A proline flanked by glutamates on an exposed strand marked this site on the target, an N-acetyltransferase domain-containing protein from Burkholderiaceae. The binder was a nanobody (VHH). All structures and outcomes described here were computed, not measured.

Target sequence: MRVLVFKDRCDRVIQIELDVDCTRAVAYHHGEPVGELGIEIDASGADGSASLANLFVEPAYRRSGIAHTMLTYASREIGHSINVDRPSSHGSPEFESLCRCLAVEGAVIFN

Starting nanobody: QVQLVESGGGLVQPGGSLRLSCAASRSLSSFLYTGWYRQAPGKERESVASHTSGGSTYYADSVKGRFTISRDNAKNTVYLQMNSLKPEDTAVYYCTTVEIGRFRRSWGQGTQVTVSS

Predicted structure:
């Protein structure tokens, strides 16, 4: 289990737990789960690939940097950008803005 | 849907001990965490203890050193060992989980703990 601790934009101390396979990250505040990131790893290629499976942050914890931090941390520990399919029916302006920012930073690839 | 069944509550004298159990209808490995909350009459529901999927534990300051959360994965059961009980521990205790992948919370029906002489 890999752990990252940081303060979000609301000055809350957030602990992110990333499993050893880098397939799931969970954000906790005072031992309460407040966010989850799921990643599918395809090891069949030479370098492997990583794709976003699911992402959720509790509404009260949104817009505070938690989703950005989970994706950045996971991408760094995997050693690859995370592929994100452009959802035609599931995207929100906030999610799209997040993914564009992460793509500029090299953590995400929009397909 | 996840079902949670608490047991082990009751009436106990100050200084006594109780162990609460929470049987889950699914493997504990399917949850992001398991936790215990309590609600006393006229008060807000409060977190008491939790166990993250990575093995970290959290305790409310009011119960540190007296309460211990544990689990038996083979039985899909979470425990709360409560020692040195005080009248202010009197509450309905609830077991709760959050599902991996869906981020959906489930609650048990609660078990009453009463600490009185």
């Amino acid at each position: 289990m890999r752990v990252l601790v940081f303060k979000d934009r609301c000055d809350r101390v957030i602990q992110i737990e990333l499993d050893v396979d880098c397939t799931r990250a969970v954000a906790y505040h005072h031992g309460e789960p407040v966010g989850e990131l799921g990643i599918e790893i395809d090891a069949s290629g030479a370098d492997g690939s990583a794709s976003l499976a699911n992402l959720f942050v509790e509404p009260a914890y949104r817009r505070s940097g938690i989703a950005h931090t989970m994706l950045t941390y996971a991408s760094r520990e995997i050693g690859h950008s995370i592929n994100v399919d452009r959802p035609s029916s599931h995207g929100s302006p906030e999610f799209e803005s997040l993914c564009r920012c992460l793509a500029v930073e090299g953590a995400v690839i929009f397909n | 849907q996840v079902q949670l069944v608490e047991s082990g509550g009751g009436l106990v004298q100050p200084g006594g001990s109780l162990r609460l159990s929470c049987a889950a209808s699914r493997s504990l490995s399917s949850f992001l965490y398991t936790g215990w909350y309590r609600q006393a009459p006229g008060k807000e529901r409060e977190s008491v203890a939790s166990h993250t999927s990575g093995g970290s534990t959290y305790y409310a300051d009011s119960v540190k050193g007296r309460f211990t959360i544990s689990r038996d994965n083979a039985k899909n059961t979470v425990y709360l060992q409560m020692n040195s009980l005080k009248p202010e521990d009197t509450a309905v205790y609830y077991c709760t989980t959050v599902e991996i992948g869906r981020f959906r919370r489930s609650w048990g029906q609660g078990t009453q703990v009463t600490v009185s002489s």

Residues are numbered sequentially along each chain, without an antibody numbering scheme. The nanobody's CDR1 and CDR3 loops converged on that proline, target P33, while CDR2 faced target E17 and Y28. Each design introduced substitutions into the template, the best nanobody so far, and was compared with it.

## Design 1

L32I in CDR1 and F103L in CDR3 greatly reduced predicted binding, and no reliable pose emerged. Binder L32 had rested against target V26, P33 and E36, while F103 had covered target P33 through E36, F56 and E58. Either substitution could have disturbed this packing.

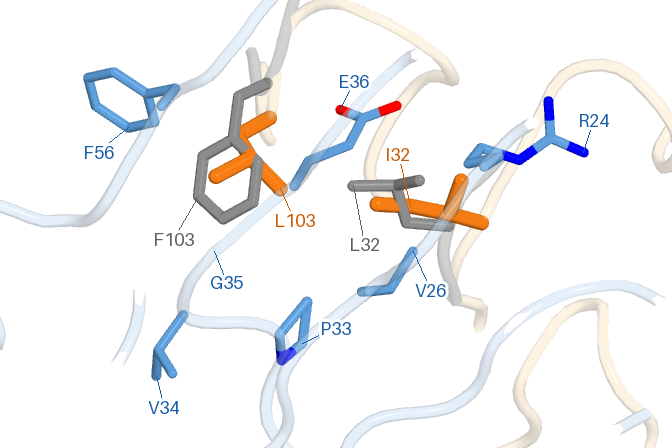
L32I and F103L near target V26, P33 and F56, with old side chains gray, new ones orange and target residues blue. Each close-up shows one of several predicted models, with close polar atoms joined by dashes; the discussion ignores those that don't recur across predictions.

## Design 2

The CDR3 pair I100M and F103L was predicted to weaken binding considerably. Methionine still met target R24 and leucine kept the phenylalanine's partners, but the pose shifted, and binder L32 left target P33 and E36. Leucine may have been a poor replacement for a broad, flat ring.

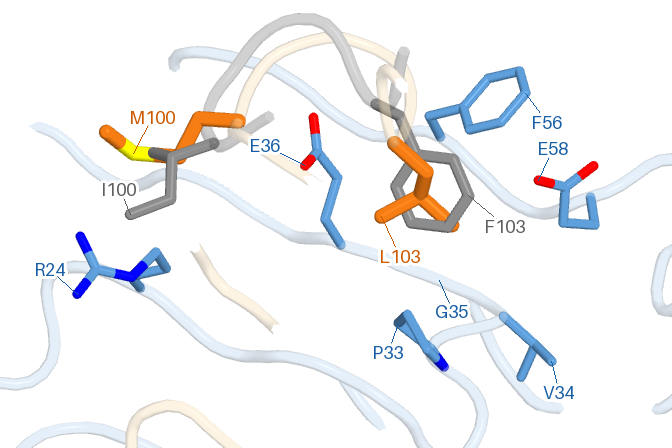
I100M and F103L with target R24, P33 and F56.

## Design 3

With E99S and F103L in CDR3, predicted binding was reduced. Binder E99 had only grazed target E36, and serine made no stable contact. L103 lost target E36, although binder R102 gained a backbone hydrogen bond to it. F103L, common to three weaker designs, was suspect but never tested alone.

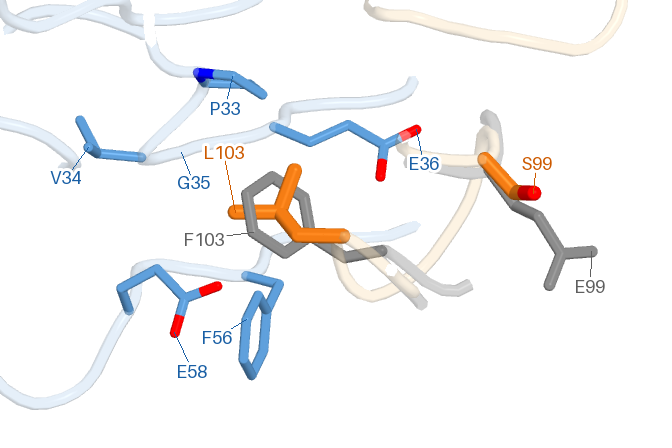
E99S and F103L beside target P33, E36 and F56.

## Design 4

Combining S53Y in CDR2 with G101R in CDR3 sharply reduced predicted binding and left the pose uncertain. Binder S53 had hydrogen-bonded to target Y28, and the G101 backbone to target E36. Either larger side chain may have crowded a close approach.

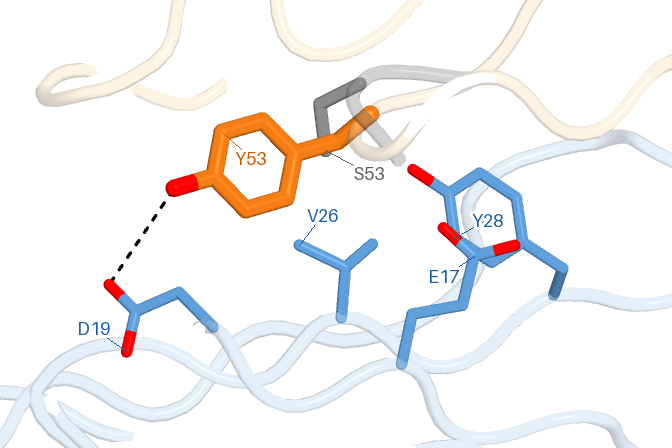
S53Y near target E17, V26 and Y28.

## Design 5

G54S in CDR2 and I100L in CDR3 were predicted to weaken binding greatly. Leucine retained target R24, while serine touched target M1 and hydrogen-bonded to E17, as the glycine backbone had. However, binder S50, T52 and S56 each lost a hydrogen bond, suggesting that CDR2 had been displaced.

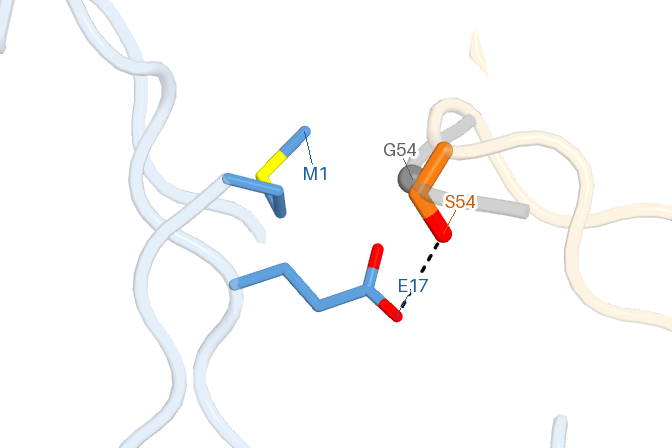
G54S beside target M1 and E17.

## Design 6

Y33L in CDR1 and R105D in CDR3 strongly reduced predicted binding, with no dependable pose. Target E32 had accepted a hydrogen bond from binder Y33 and formed a salt bridge with R105. Neither replacement could do the same, and aspartate may have repelled the glutamate.

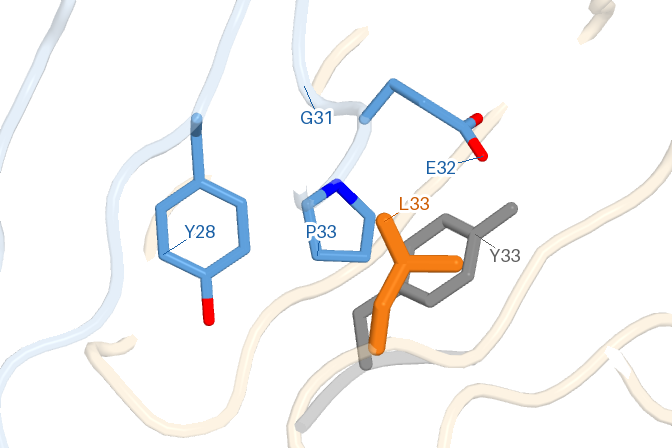
Y33L, overlaid on the template's pose, near target E32 and P33.

## Design 7

For S56A in CDR2 with G101L in CDR3, predicted binding was much reduced and the placement unreliable. Alanine removed the hydroxyl that had bonded to target Q15 and E17, while leucine added bulk where the binder's backbone had met target E36. Their effects could not be separated.

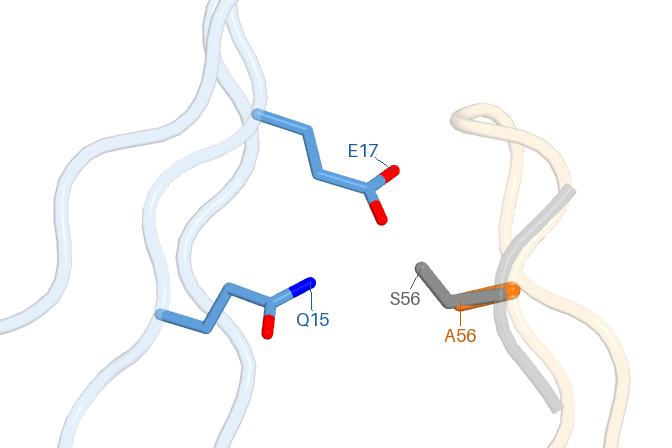
S56A, overlaid on the template's pose, near target Q15 and E17.

## Design 8

L32I together with I100M improved predicted binding. Binder I32 kept target V26, E36 and the backbone bond to Y28 but lost P33, and M100 still lay against target R24. Binder S56 lost its bond to target Q15, so the contacts did not explain the gain. This design became the template, and its outcome further implicated F103L in designs 1 and 2.

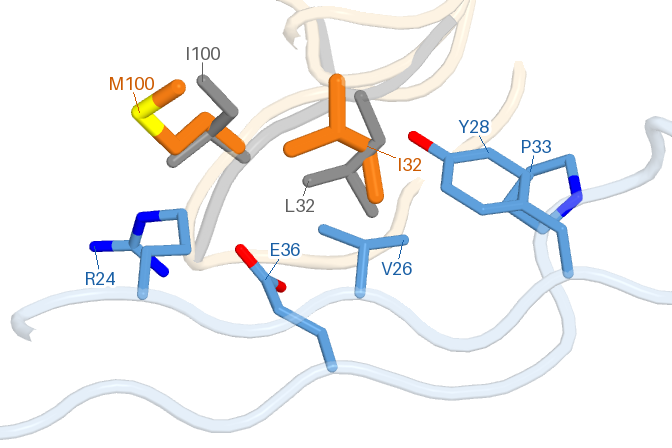
L32I and I100M with target R24, V26, Y28 and E36.

## Design 9

Y33S in CDR1 and S56N in CDR2 were predicted to strengthen binding. Serine gave up the tyrosine's hydrogen bond to target E32 but still touched P33, and asparagine preserved the bond to target E17. Binder I32 traded target E36 for P33, while S53 gained bonds to target E17 and Y28, perhaps because CDR2 settled more closely. Both substitutions were carried forward.

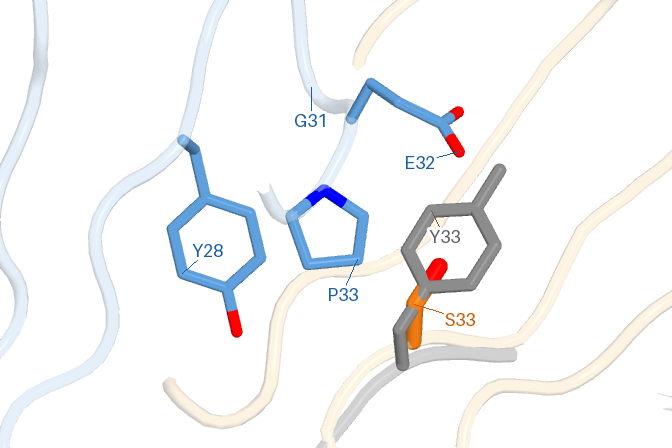
Y33S beside target E32 and P33.

## Design 10

After S53A in CDR2 and F103N in CDR3, predicted binding was greatly reduced, and no credible pose remained. Alanine lacked the hydroxyl that had linked target E17 and Y28. Small, polar asparagine was probably ill suited to the surface around target V34 and F56.

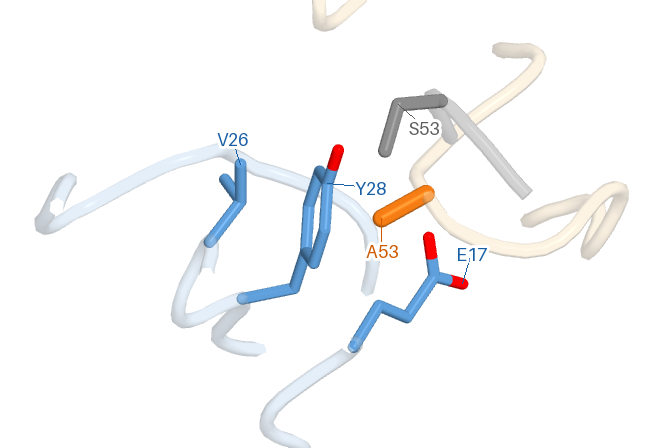
S53A, overlaid on the template's pose, near target E17 and Y28.

## Design 11

The adjacent CDR2 substitutions T52R and S53Q reduced predicted binding. Arginine replaced a hydrogen bond to target E17 with a salt bridge and still packed against Y28, but glutamine only brushed these residues. Binder I32 and S50 lost their bonds to target Y28 and G31, respectively. The new charge pair apparently did not offset the disrupted network.

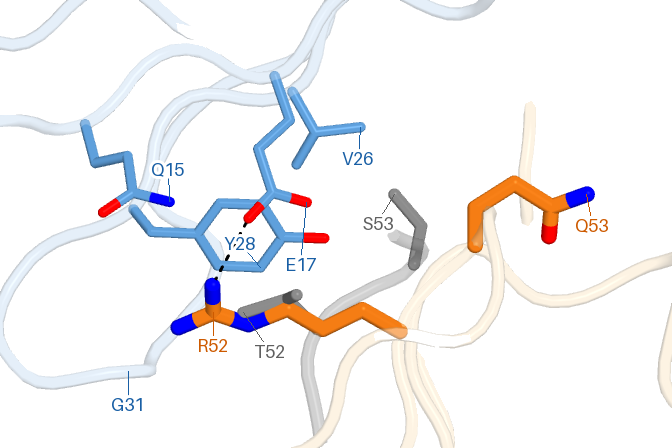
T52R and S53Q facing target E17 and Y28.

## Design 12

T52V and N56Y, both in CDR2, were predicted to weaken binding substantially, leaving the pose in doubt. Both original side chains had hydrogen-bonded to target E17. Valine resembles threonine without its hydroxyl, and tyrosine may have been too long to restore the other bond.

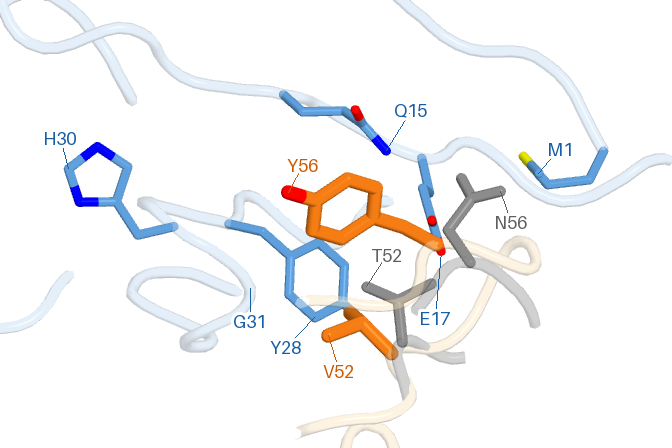
T52V and N56Y, overlaid on the template's pose, near target E17 and Y28.

## Design 13

With S50N and Y58F in CDR2, predicted binding was essentially unchanged, and the template was retained. Asparagine maintained the bond to the backbone of target G31. Phenylalanine lost the tyrosine's bond to target Q15 but still covered H30 and G31, suggesting that the ring mattered more than its hydroxyl.

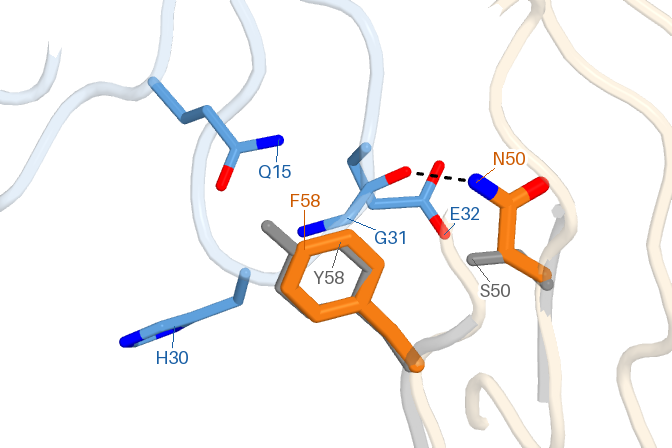
S50N and Y58F near target Q15, H30 and G31.

## Design 14

E99D and G101E in CDR3 markedly reduced predicted binding and gave no trustworthy pose. Binder E99 had made little contact, whereas the G101 backbone had bonded to target E36. A glutamate there could have added both crowding and charge repulsion.

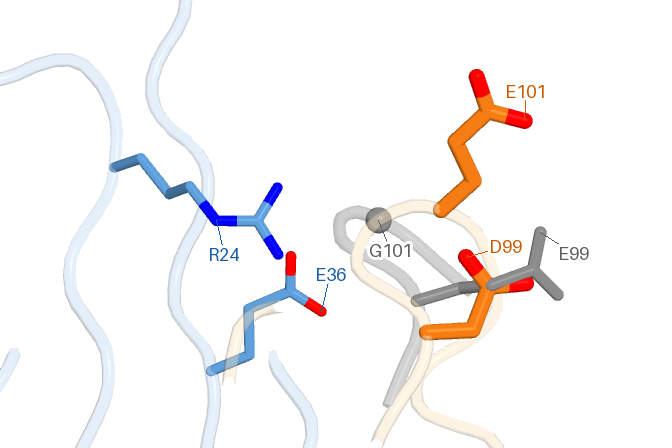
E99D and G101E near target R24 and E36.

## Design 15

Pairing S50A in CDR2 with M100P in CDR3 was predicted to weaken binding greatly. Alanine lost the hydrogen bond to target G31 and scarcely reached it. Proline still contacted target R24, although its rigid ring may have constrained CDR3.

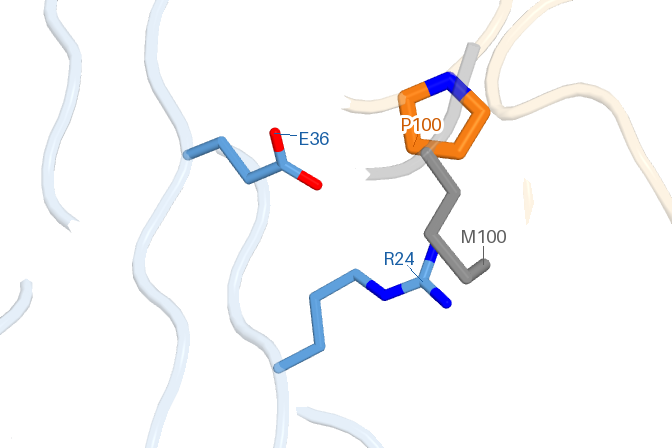
M100P beside target R24 and E36.

## Design 16

T52I in CDR2 and G101K in CDR3 severely reduced predicted binding, and the pose was unresolved. Isoleucine could not supply threonine's bond to target E17. Replacing binder G101 had now accompanied an unreliable pose with positive, negative and nonpolar side chains, suggesting a need for glycine's size or flexibility.

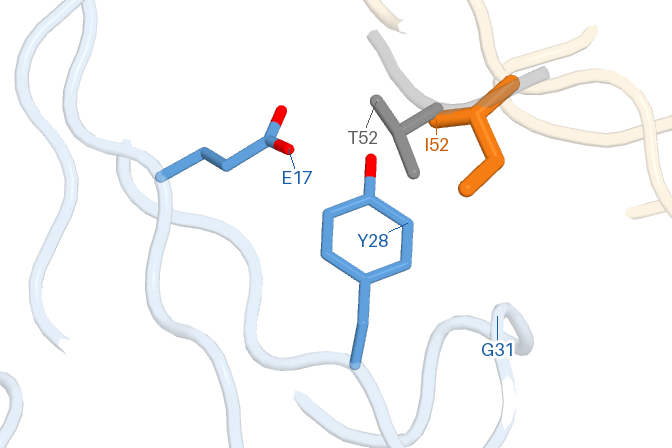
T52I near target E17, Y28 and G31.

## Design 17

S33M in CDR1 and N56I in CDR2 improved predicted binding. Methionine kept the contact with target P33, while isoleucine exchanged the hydrogen bond to target E17 for packing against M1. Nonpolar contact may have helped at either position, with binder T52, S53 and G54 still satisfying target E17. Both substitutions were kept.

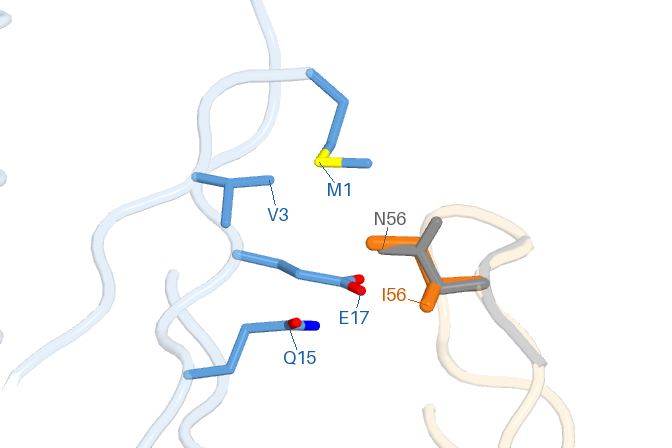
N56I with target M1, V3, Q15 and E17.

## Final design and site preferences

Design 17 was the best overall. It carried L32I, Y33M, S56I and I100M relative to the starting nanobody, and had greatly improved predicted binding and a confidently modelled interface.

Final nanobody: QVQLVESGGGLVQPGGSLRLSCAASRSLSSFIMTGWYRQAPGKERESVASHTSGGITYYADSVKGRFTISRDNAKNTVYLQMNSLKPEDTAVYYCTTVEMGRFRRSWGQGTQVTVSS

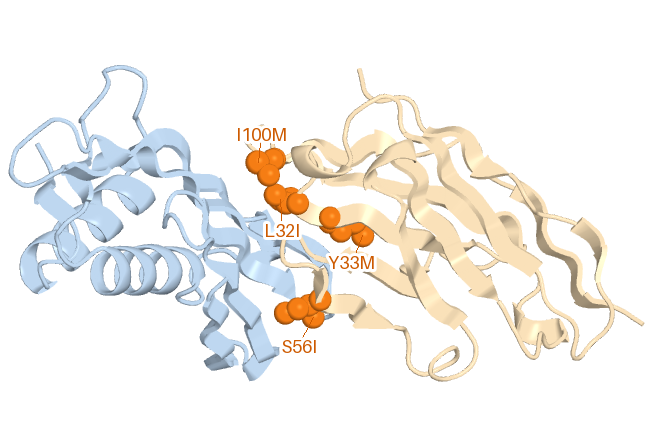
The final complex, with the target pale blue, the binder pale orange and side chains differing from the start as orange spheres.

Because substitutions came in pairs, individual preferences remained inferences. In CDR3, the predictions favored the aromatic F103 across target P33 through E36 and F56, and G101 for its backbone bond to target E36. Binder R105 and framework Y37 supplied a positive charge and a hydrogen bond to target E32. In CDR2, they favored compact T52, S53 and G54 around target E17 and Y28, a hydrogen-bond donor at binder position 50 for target G31, and a ring at position 58 over target H30 and G31.

Around this core, the predictions favored nonpolar side chains: binder I32 against target V26, M33 against target P33, I56 against target M1 and M100 against target R24. They disfavored designs that replaced binder F103 or G101, enlarged or removed the polar groups at positions 52 and 53, or placed acidic side chains opposite target E32 and E36.